Mutational analysis of a minibinder against a Spiribacter LTXXQ motif protein

The target is an LTXXQ motif family protein from Spiribacter, and the sequence studied may be a single domain of it: MSTLSLGNWTRRTFLTLAVSAAGVAGIAAAQNTDGPSAQRQELQSLQESLASIREEAINENPNLGDRQESLEDRMMSRMRDQGVNPREDVKRLQDIARQLRGGDVAEEERATLMEEYQSKRQSLLEARRTAMQDSGIQEDQAQLQDDIVSAMSDIDGEVPDMIERFQDLRSEVQGQRRSGSAGGAGNGAGAQ

The site extends over several helices, where leucines and methionines lie among charged and polar side chains. The starting design is a three-helix minibinder of 63 residues: MDEESEEDLEEELEEIFEDLLEEAYENNPNPFFLHRAFKKVREKGGSDDEITEVILKAFLFFV

Predicted complex (target, then binder):
């Protein structure tokens, strides 16, 4: 009976969409606020503990690592079917951004690089979204998530509670950012 | 030298790929493995290819 409970909890926790946005924005908000440092410290501690347990789970179960690599390859193959080469495009975006930051670029070249950056970024995002519509990829990703969390739970029985606590803290930190500061997030986003 | 270089690299990575990382976090319900991947790149000194692979994993992989 615990397997059924674990599966539901895992799917709900891992498929909650707001967690991803909170992770990146939460790091920026933590740098900018005098807010509850104990919550941010606990969030960071849980994040490190869960990452360590996940690494151990994959080390003890190498097939999980192989399945993860297979999913990554399938995602890139689907994106290539859309005419997008993700590795090359990410390298190009990285190179463009570095040139624009360095300031060694003439004004006309700067405009051309910015246009290329935006075009490639949009193509990458669109191709990824299309690849994610593949039901085989969706099913295999969900199954891999369940198996990884199960393997993590075998190493440390507290993992289900840790993940729930991680999600709760992340939601609370995101809520405090939205209610606590009217302009803070907008300032960080608008600088560039 | 190494401390300032690593801090500059982290800042550059975050600013360069902020939009792609934000998309990855929206579609990745378990972002805590990304923290470990960034830490490993920092420990190795972070070649361009290693940074690219971390960004690709964050962008493509959501488990």
């Amino acid at each position: 009976m615990s397997t059924l409970s674990l599966g539901n909890w895992t799917r709900r926790t891992f498929l909650t969409l707001a967690v991803s946005a909170a992770g990146v924005a939460g790091i920026a908000a933590a740098q900018n606020t005098d807010g509850p440092s104990a919550q941010r410290q606990e969030l960071q501690s849980l994040q490190e503990s869960l990452a360590s347990i996940r690494e151990e789970a994959i080390n003890e179960n190498p097939n999980l690592g192989d399945r993860q690599e297979s999913l990554e390859d399938r995602m890139m193959s689907r994106m290539r079917d859309q005419g997008v080469n993700p590795r090359e495009d990410v390298k190009r975006l990285q190179d463009i951004a570095r040139q624009l930051r360095g300031g060694d670029v003439a004004e006309e070249e700067r405009a051309t690089l910015m246009e290329e950056y935006q075009s490639k970024r949009q193509s990458l995002l669109e191709a990824r979204r299309t690849a994610m519509q593949d039901s085989g990829i969706q099913e295999d990703q969900a199954q891999l998530q369940d198996d990884i969390v199960s393997a993590m739970s075998d190493i440390d029985g507290e993992v289900p509670d840790m993940i729930e606590r991680f999600q709760d803290l992340r939601s609370e930190v995101q809520g405090q950012r939205r209610s606590g500061s009217a302009g803070g997030a907008g300032n960080g986003a608008g600088a560039q | 030298m190494d401390e300032e270089s690593e801090e500059d690299l982290e800042e550059e990575l975050e600013e360069i790929f902020e939009d792609l990382l934000e998309e990855a976090y929206e579609n990745n319900p378990n972002p805590f493995f990304l923290h470990r991947a960034f830490k490993k790149v920092r420990e190795k000194g972070g070649s361009d290819d290693e940074i690219t692979e971390v960004i690709l994993k964050a962008f493509l992989f959501f488990v």

All structures here are predictions, and every verdict on binding is computed from them rather than measured. Each mutant is compared with the parent, the best design up to that point. Mutations always refer to the binder.

V63M alters the C-terminal valine, which rests against target L144 and Q145 and makes a backbone hydrogen bond to R54. The mutation is predicted to be tolerated, with no real change, and is not retained. In a shifted pose, methionine keeps the bond and meets target Q68 instead, suggesting that the chain end can accommodate either side chain.

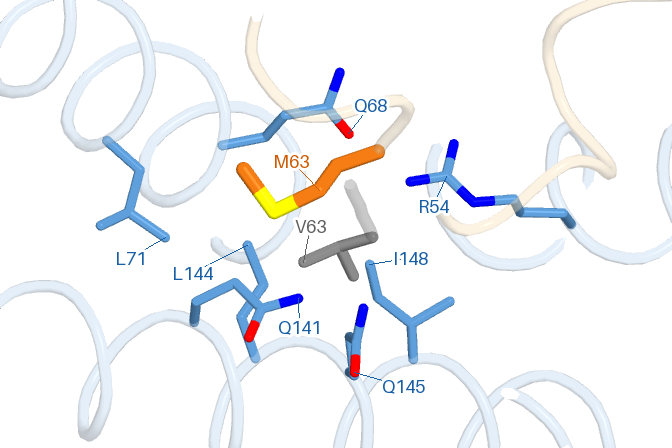
V63M near target R54, Q68, L144 and Q145, with the old side chain gray, the new one orange and target residues blue. Each close-up shows one of several predicted models, with close polar atoms joined by dashes; the description keeps to bonds found in a majority of the models.

Y25E replaces a helix 1 tyrosine that touches target S20. It is predicted to be neutral, and the parent stands. The binder repositions and the glutamate forms a salt bridge with target R170, perhaps offsetting the lost packing.

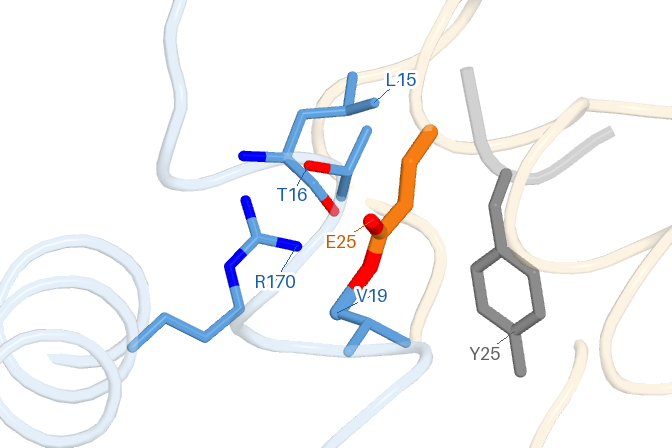
Y25E with target V19 and R170, the old binder laid onto the new pose.

In E26R+R36Y+E53Y, E26 has no steady partner, R36 of helix 2 pairs with target E48 and E55, and E53 of helix 3 pairs with target R87. The combination is predicted to be damaging and yields no reliable pose. Removing two complementary charges is a plausible cause, although the mutations cannot be separated.

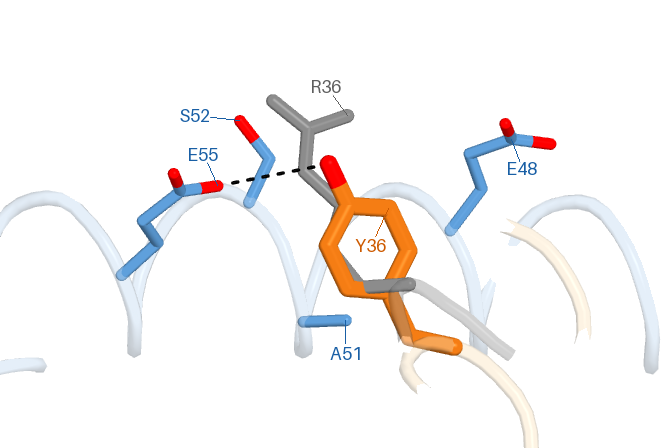
R36Y with target E48, A51, S52 and E55.

L21A+F32L+T52K changes L21, which makes no lasting target contact; F32, which lies among target L50, A51, R54 and M152; and T52, which touches target V90 and K91 and hydrogen-bonds to Q94. The prediction is that this mutant is damaging, and it cannot be placed with confidence. Leucine may underfill the space occupied by the ring, or the new lysine may be repelled by target K91.

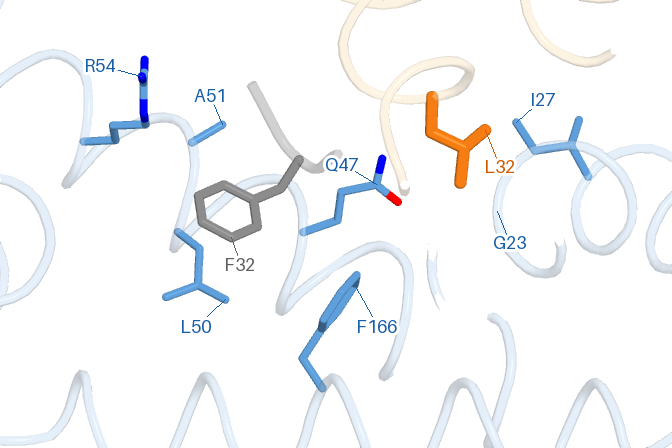
F32L with target L50, A51, R54 and F166, the variant laid onto the earlier design's pose.

F33W+A37D+F61Y involves F33, which lies against target R54, the noncontacting A37, and F61 in the tail, which touches target L71. This mutant is predicted to be advantageous and becomes the parent. W33 stays on R54, D37 finds no partner, and Y61 moves to target R128 and M132 as the pose adjusts. A broader ring against arginine or the relocated tail could account for the gain, but neither is tested alone.

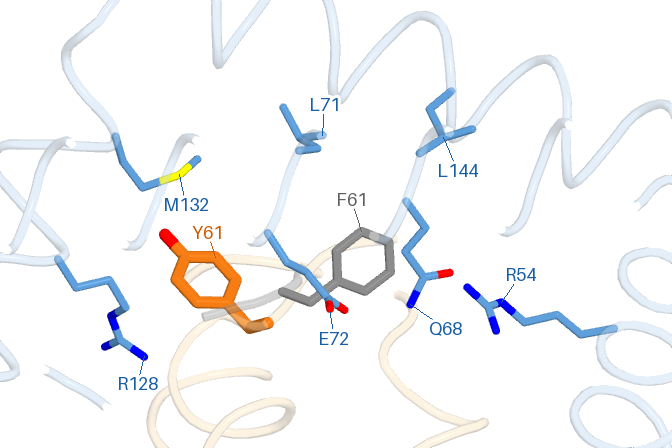
F61Y with target L71, R128 and M132.

E11F+E53D+F59N alters E11 and E53, which form salt bridges with target R101 and R87 respectively, and F59 of helix 3, which contacts target L124 and L125 and bonds to R128 through its backbone. The set is predicted to be damaging, with no dependable pose. A small polar asparagine is probably a poor match for two leucines, though the lost charge at position 11 or the shorter acid at 53 may contribute.

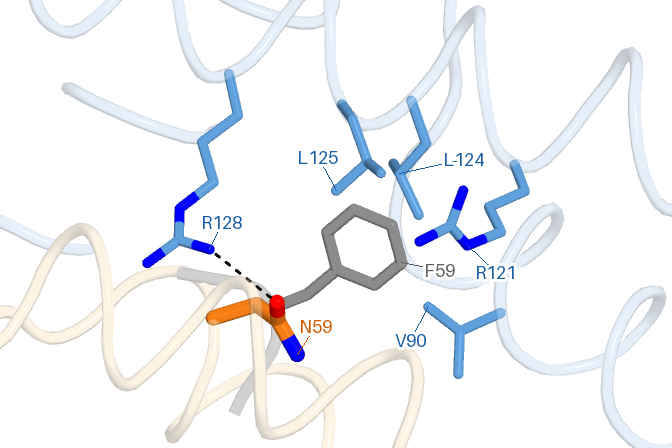
F59N with target V90, L124, L125 and R128.

P29G changes the loop between helices 1 and 2, where proline only grazes target F166, Q167 and R170. Predicted to be strongly advantageous, it is carried forward. Glycine itself merely brushes target Q145 and Q167, but the pose shifts, and binder L9, L13 and I16 now meet target A97, Q94 and R121 respectively, while a few other contacts lapse. Freeing the backbone from the proline ring probably lets helix 1 settle along the target.

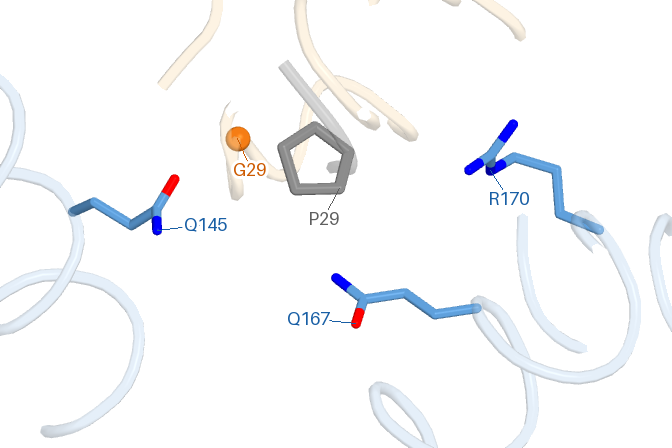
P29G with target Q145, Q167 and R170.

E4A+E22K+E53D changes three glutamates: E4 is in marginal contact with target R101, E22 pairs with target R170, and E53 with target R87. The result is predicted to be severely damaging. In the altered pose D53 keeps its salt bridge, whereas A4 and K22 have no steady partners. Charge reversal beside R170 is the likeliest explanation, though it is not isolated.

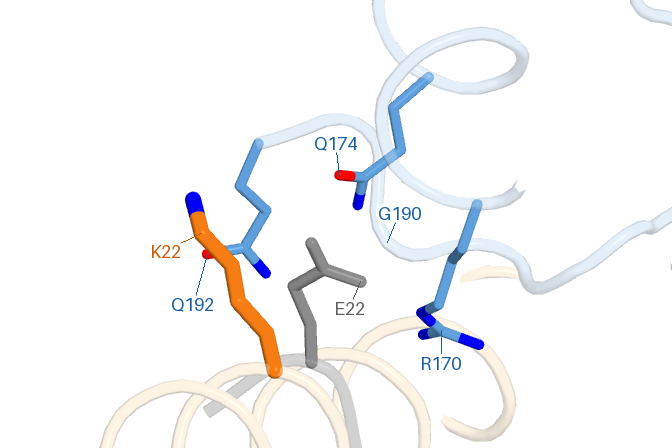
E22K with target R170 and Q174.

N27K+D49K+F62A replaces the noncontacting N27, the D49 that pairs with target K91, and the F62 that rests on target M132 and Q141. Together these are predicted to be advantageous, and the parent acquires all three. K27 skims target M132, K49 has no partner, and A62 touches target M75. The pose also moves, giving binder E22 a hydrogen bond to target Q174 and bringing binder N30 against target Q145. A smaller tail residue may permit this better fit, but the credit belongs to the set.

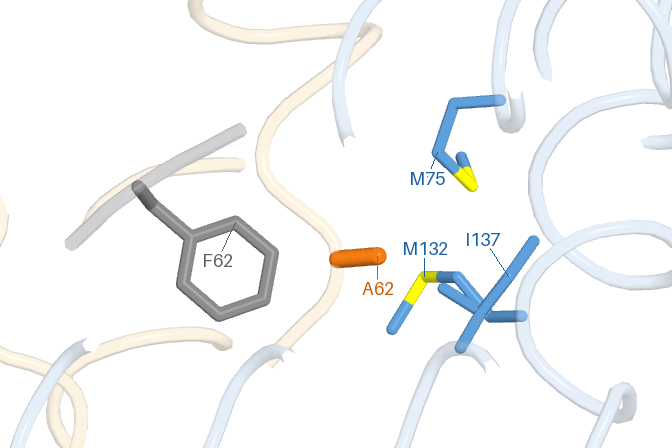
F62A with target M75, M132 and I137, the old binder laid onto the new pose.

K57R exchanges the helix 3 lysine that pairs with target E72. Although conservative, it is predicted to be damaging. Arginine keeps the salt bridge, but the binder shifts, and its E10, E22 and N30 lose contacts with target A97, Q174 and Q145. The bulkier guanidinium group may require a placement that suits the rest of the interface less well.

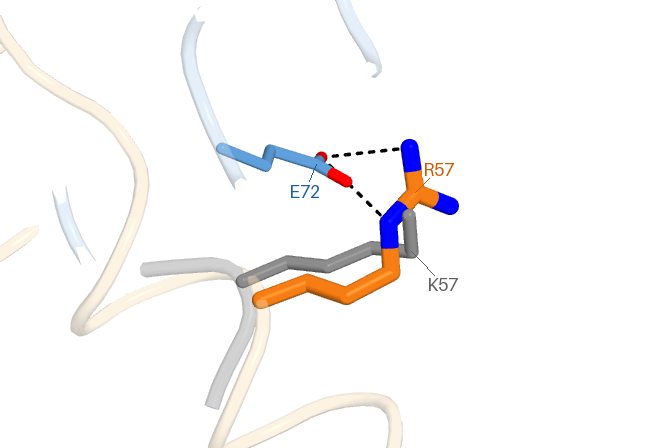
K57R with target E72.

N28H+N30L+H35K changes two loop asparagines, both with backbone hydrogen bonds to target Q145, and H35, which lies against target Q47. A heavily damaging effect is predicted. H28 keeps its bond and K35 stays on Q47, but L30 leaves Q145 and only grazes target I163 and Q167. Binder L9 and E10 also lose bonds to target Y117 and R101, so a disturbed loop may be displacing helix 1.

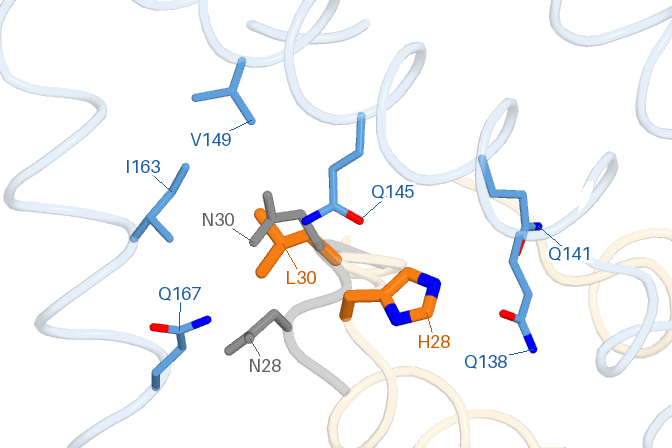
N30L and N28H with target Q141, Q145, I163 and Q167.

In E10D+L20T+E50F, E10 touches target A97 and pairs with R101, L20 lies against target R128, and E50 just reaches target S5. This mutant is predicted to be very damaging. D10 and F50 make no steady contact, T20 scarcely reaches R128, and binder L9 leaves target A97 and Y117 as the pose changes. The two shortened side chains probably loosen helix 1, although F50 may share responsibility.

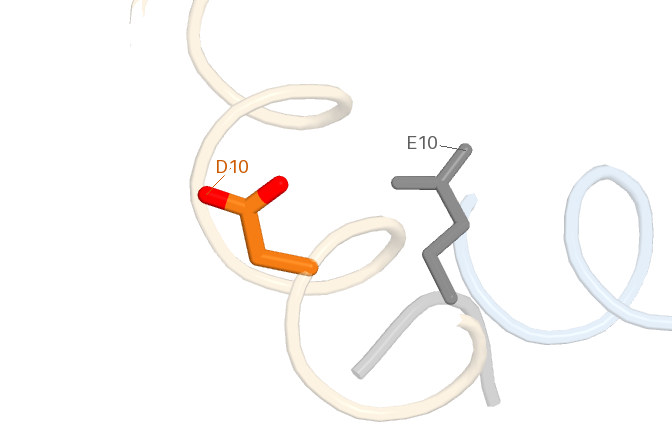
E10D, with the old binder laid onto the new pose and no target residue close enough to draw.

G45M alters the loop between helices 2 and 3, at a glycine with no steady target contact. The substitution is predicted to be strongly damaging. Methionine finds no partner either, yet the pose shifts and binder L13, N30 and Y61 lose interactions with target Q94, Q145 and R128. Local contacts do not explain this; the turn may need a backbone conformation that glycine adopts most easily.

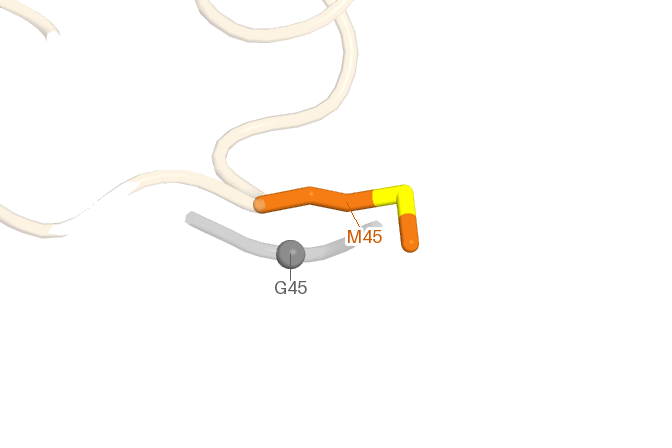
G45M, with the old binder laid onto the new pose and no target residue near enough to show.

Y25D+R36E+G45M combines that loop mutation with changes to Y25, now lying against target F166 and R170, and R36, paired with target E48 and E55. Once more, the prediction is severely damaging. D25 forms a salt bridge with R170, while E36 loses both pairings and sits near the like-charged E48. Repulsion is plausible, but G45M alone is already very costly, so the share due to R36E is unknown.

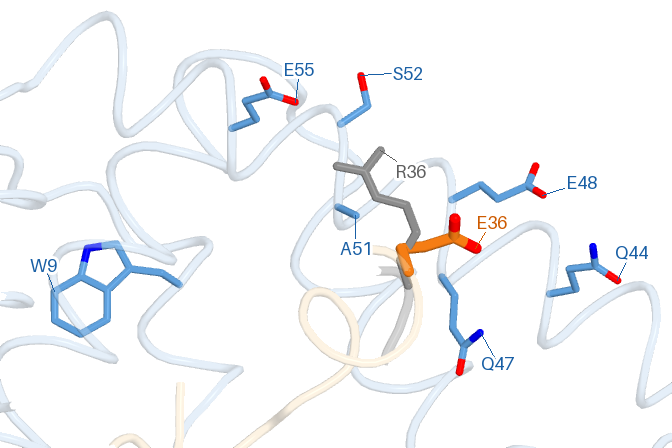
R36E with target Q47, E48, A51 and E55.

N28H is next made alone, replacing the asparagine whose backbone bonds to target Q145. It is predicted to be highly damaging. The bond gives way to a glancing contact, and binder L9 and E10 lose their hold on target Y117 and A97. Since the bond survives in the earlier triple mutant, the more consistent explanation is that histidine distorts the loop and moves helix 1, as seen in both.

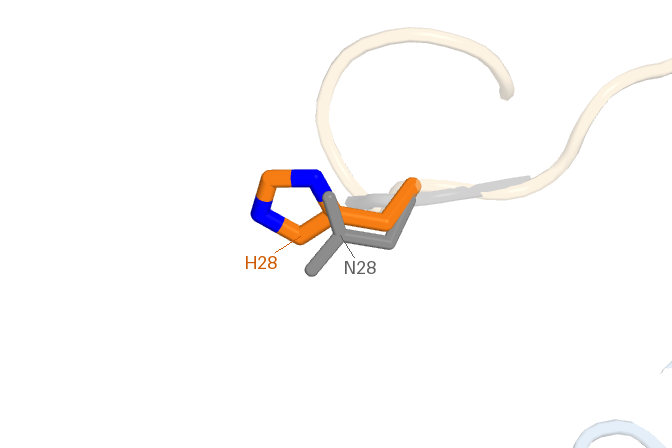
N28H, with no target residue within drawing distance.

Y25D on its own removes the ring that contacts target F166 and R170. A large damaging effect is predicted. Aspartate pairs with R170 but leaves F166, and in the shifted pose binder L9 loses target A97 and Y117. Y25E was tolerated in the starting design, before the tyrosine lay against F166, which suggests that a salt bridge cannot replace this aromatic packing once it has formed. The shorter reach of aspartate may also matter.

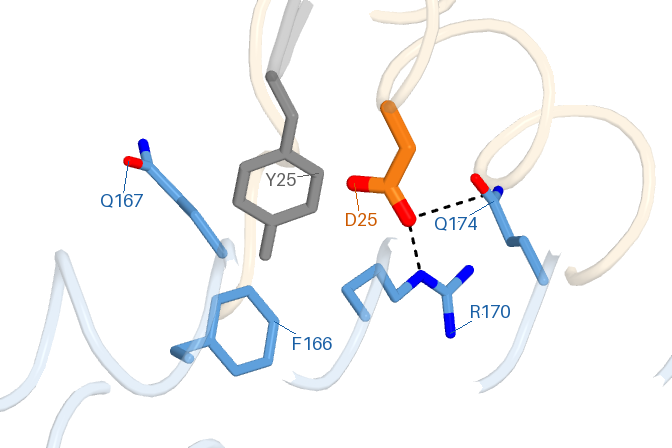
Y25D with target F166, Q167, R170 and Q174.

The best design overall is N27K+P29G+F33W+A37D+D49K+F61Y+F62A. Its interface is modelled with confidence, and it is predicted to bind far better than the starting design: MDEESEEDLEEELEEIFEDLLEEAYEKNGNPFWLHRDFKKVREKGGSDKEITEVILKAFLYAV

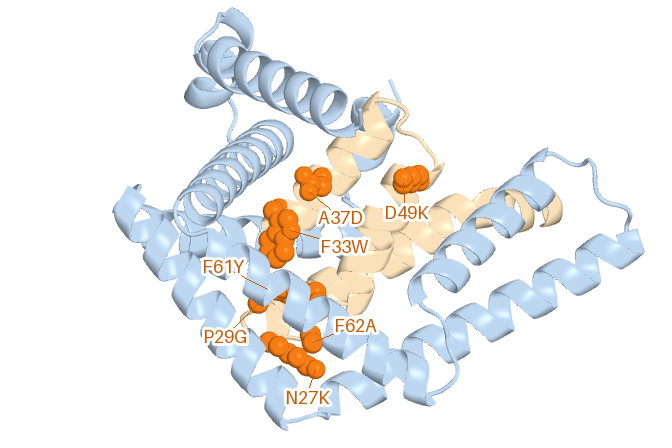
The final complex, with the target pale blue, the binder pale orange and side chains that differ from the start as orange spheres.

The predictions favor a binder that engages this target with all three helices. On helix 1, the aliphatic L9, L13 and I16 follow the target surface from A97 and Q94 to Y117 and R121, acidic E10 and E22 meet target R101 and R170, and position 25 prefers its aromatic ring against target F166. Helix 2 offers aromatic residues at 32 and 33 around target A51 and R54, and a basic R36 to target E48 and E55. Helix 3 presents hydrophobic L56, F59 and L60 to a surface including target P86, L124, L125 and M76, with an acid at 53 for target R87 and lysine, in preference to arginine, at 57 for target E72. Many of these preferences rest on modelled contacts or combined mutations.

Single mutations give firmer support for glycine at binder positions 29 and 45 and asparagine at 28, which appear to set the placement of the helices. The predictions disfavor bulkier residues at 28 and 45, aspartate in place of Y25 and, less certainly, shortened contacts on helix 1 or reversed charges at 22 and 36. Keeping or adding one salt bridge is not expected to help if helix 1 loses its packing in exchange.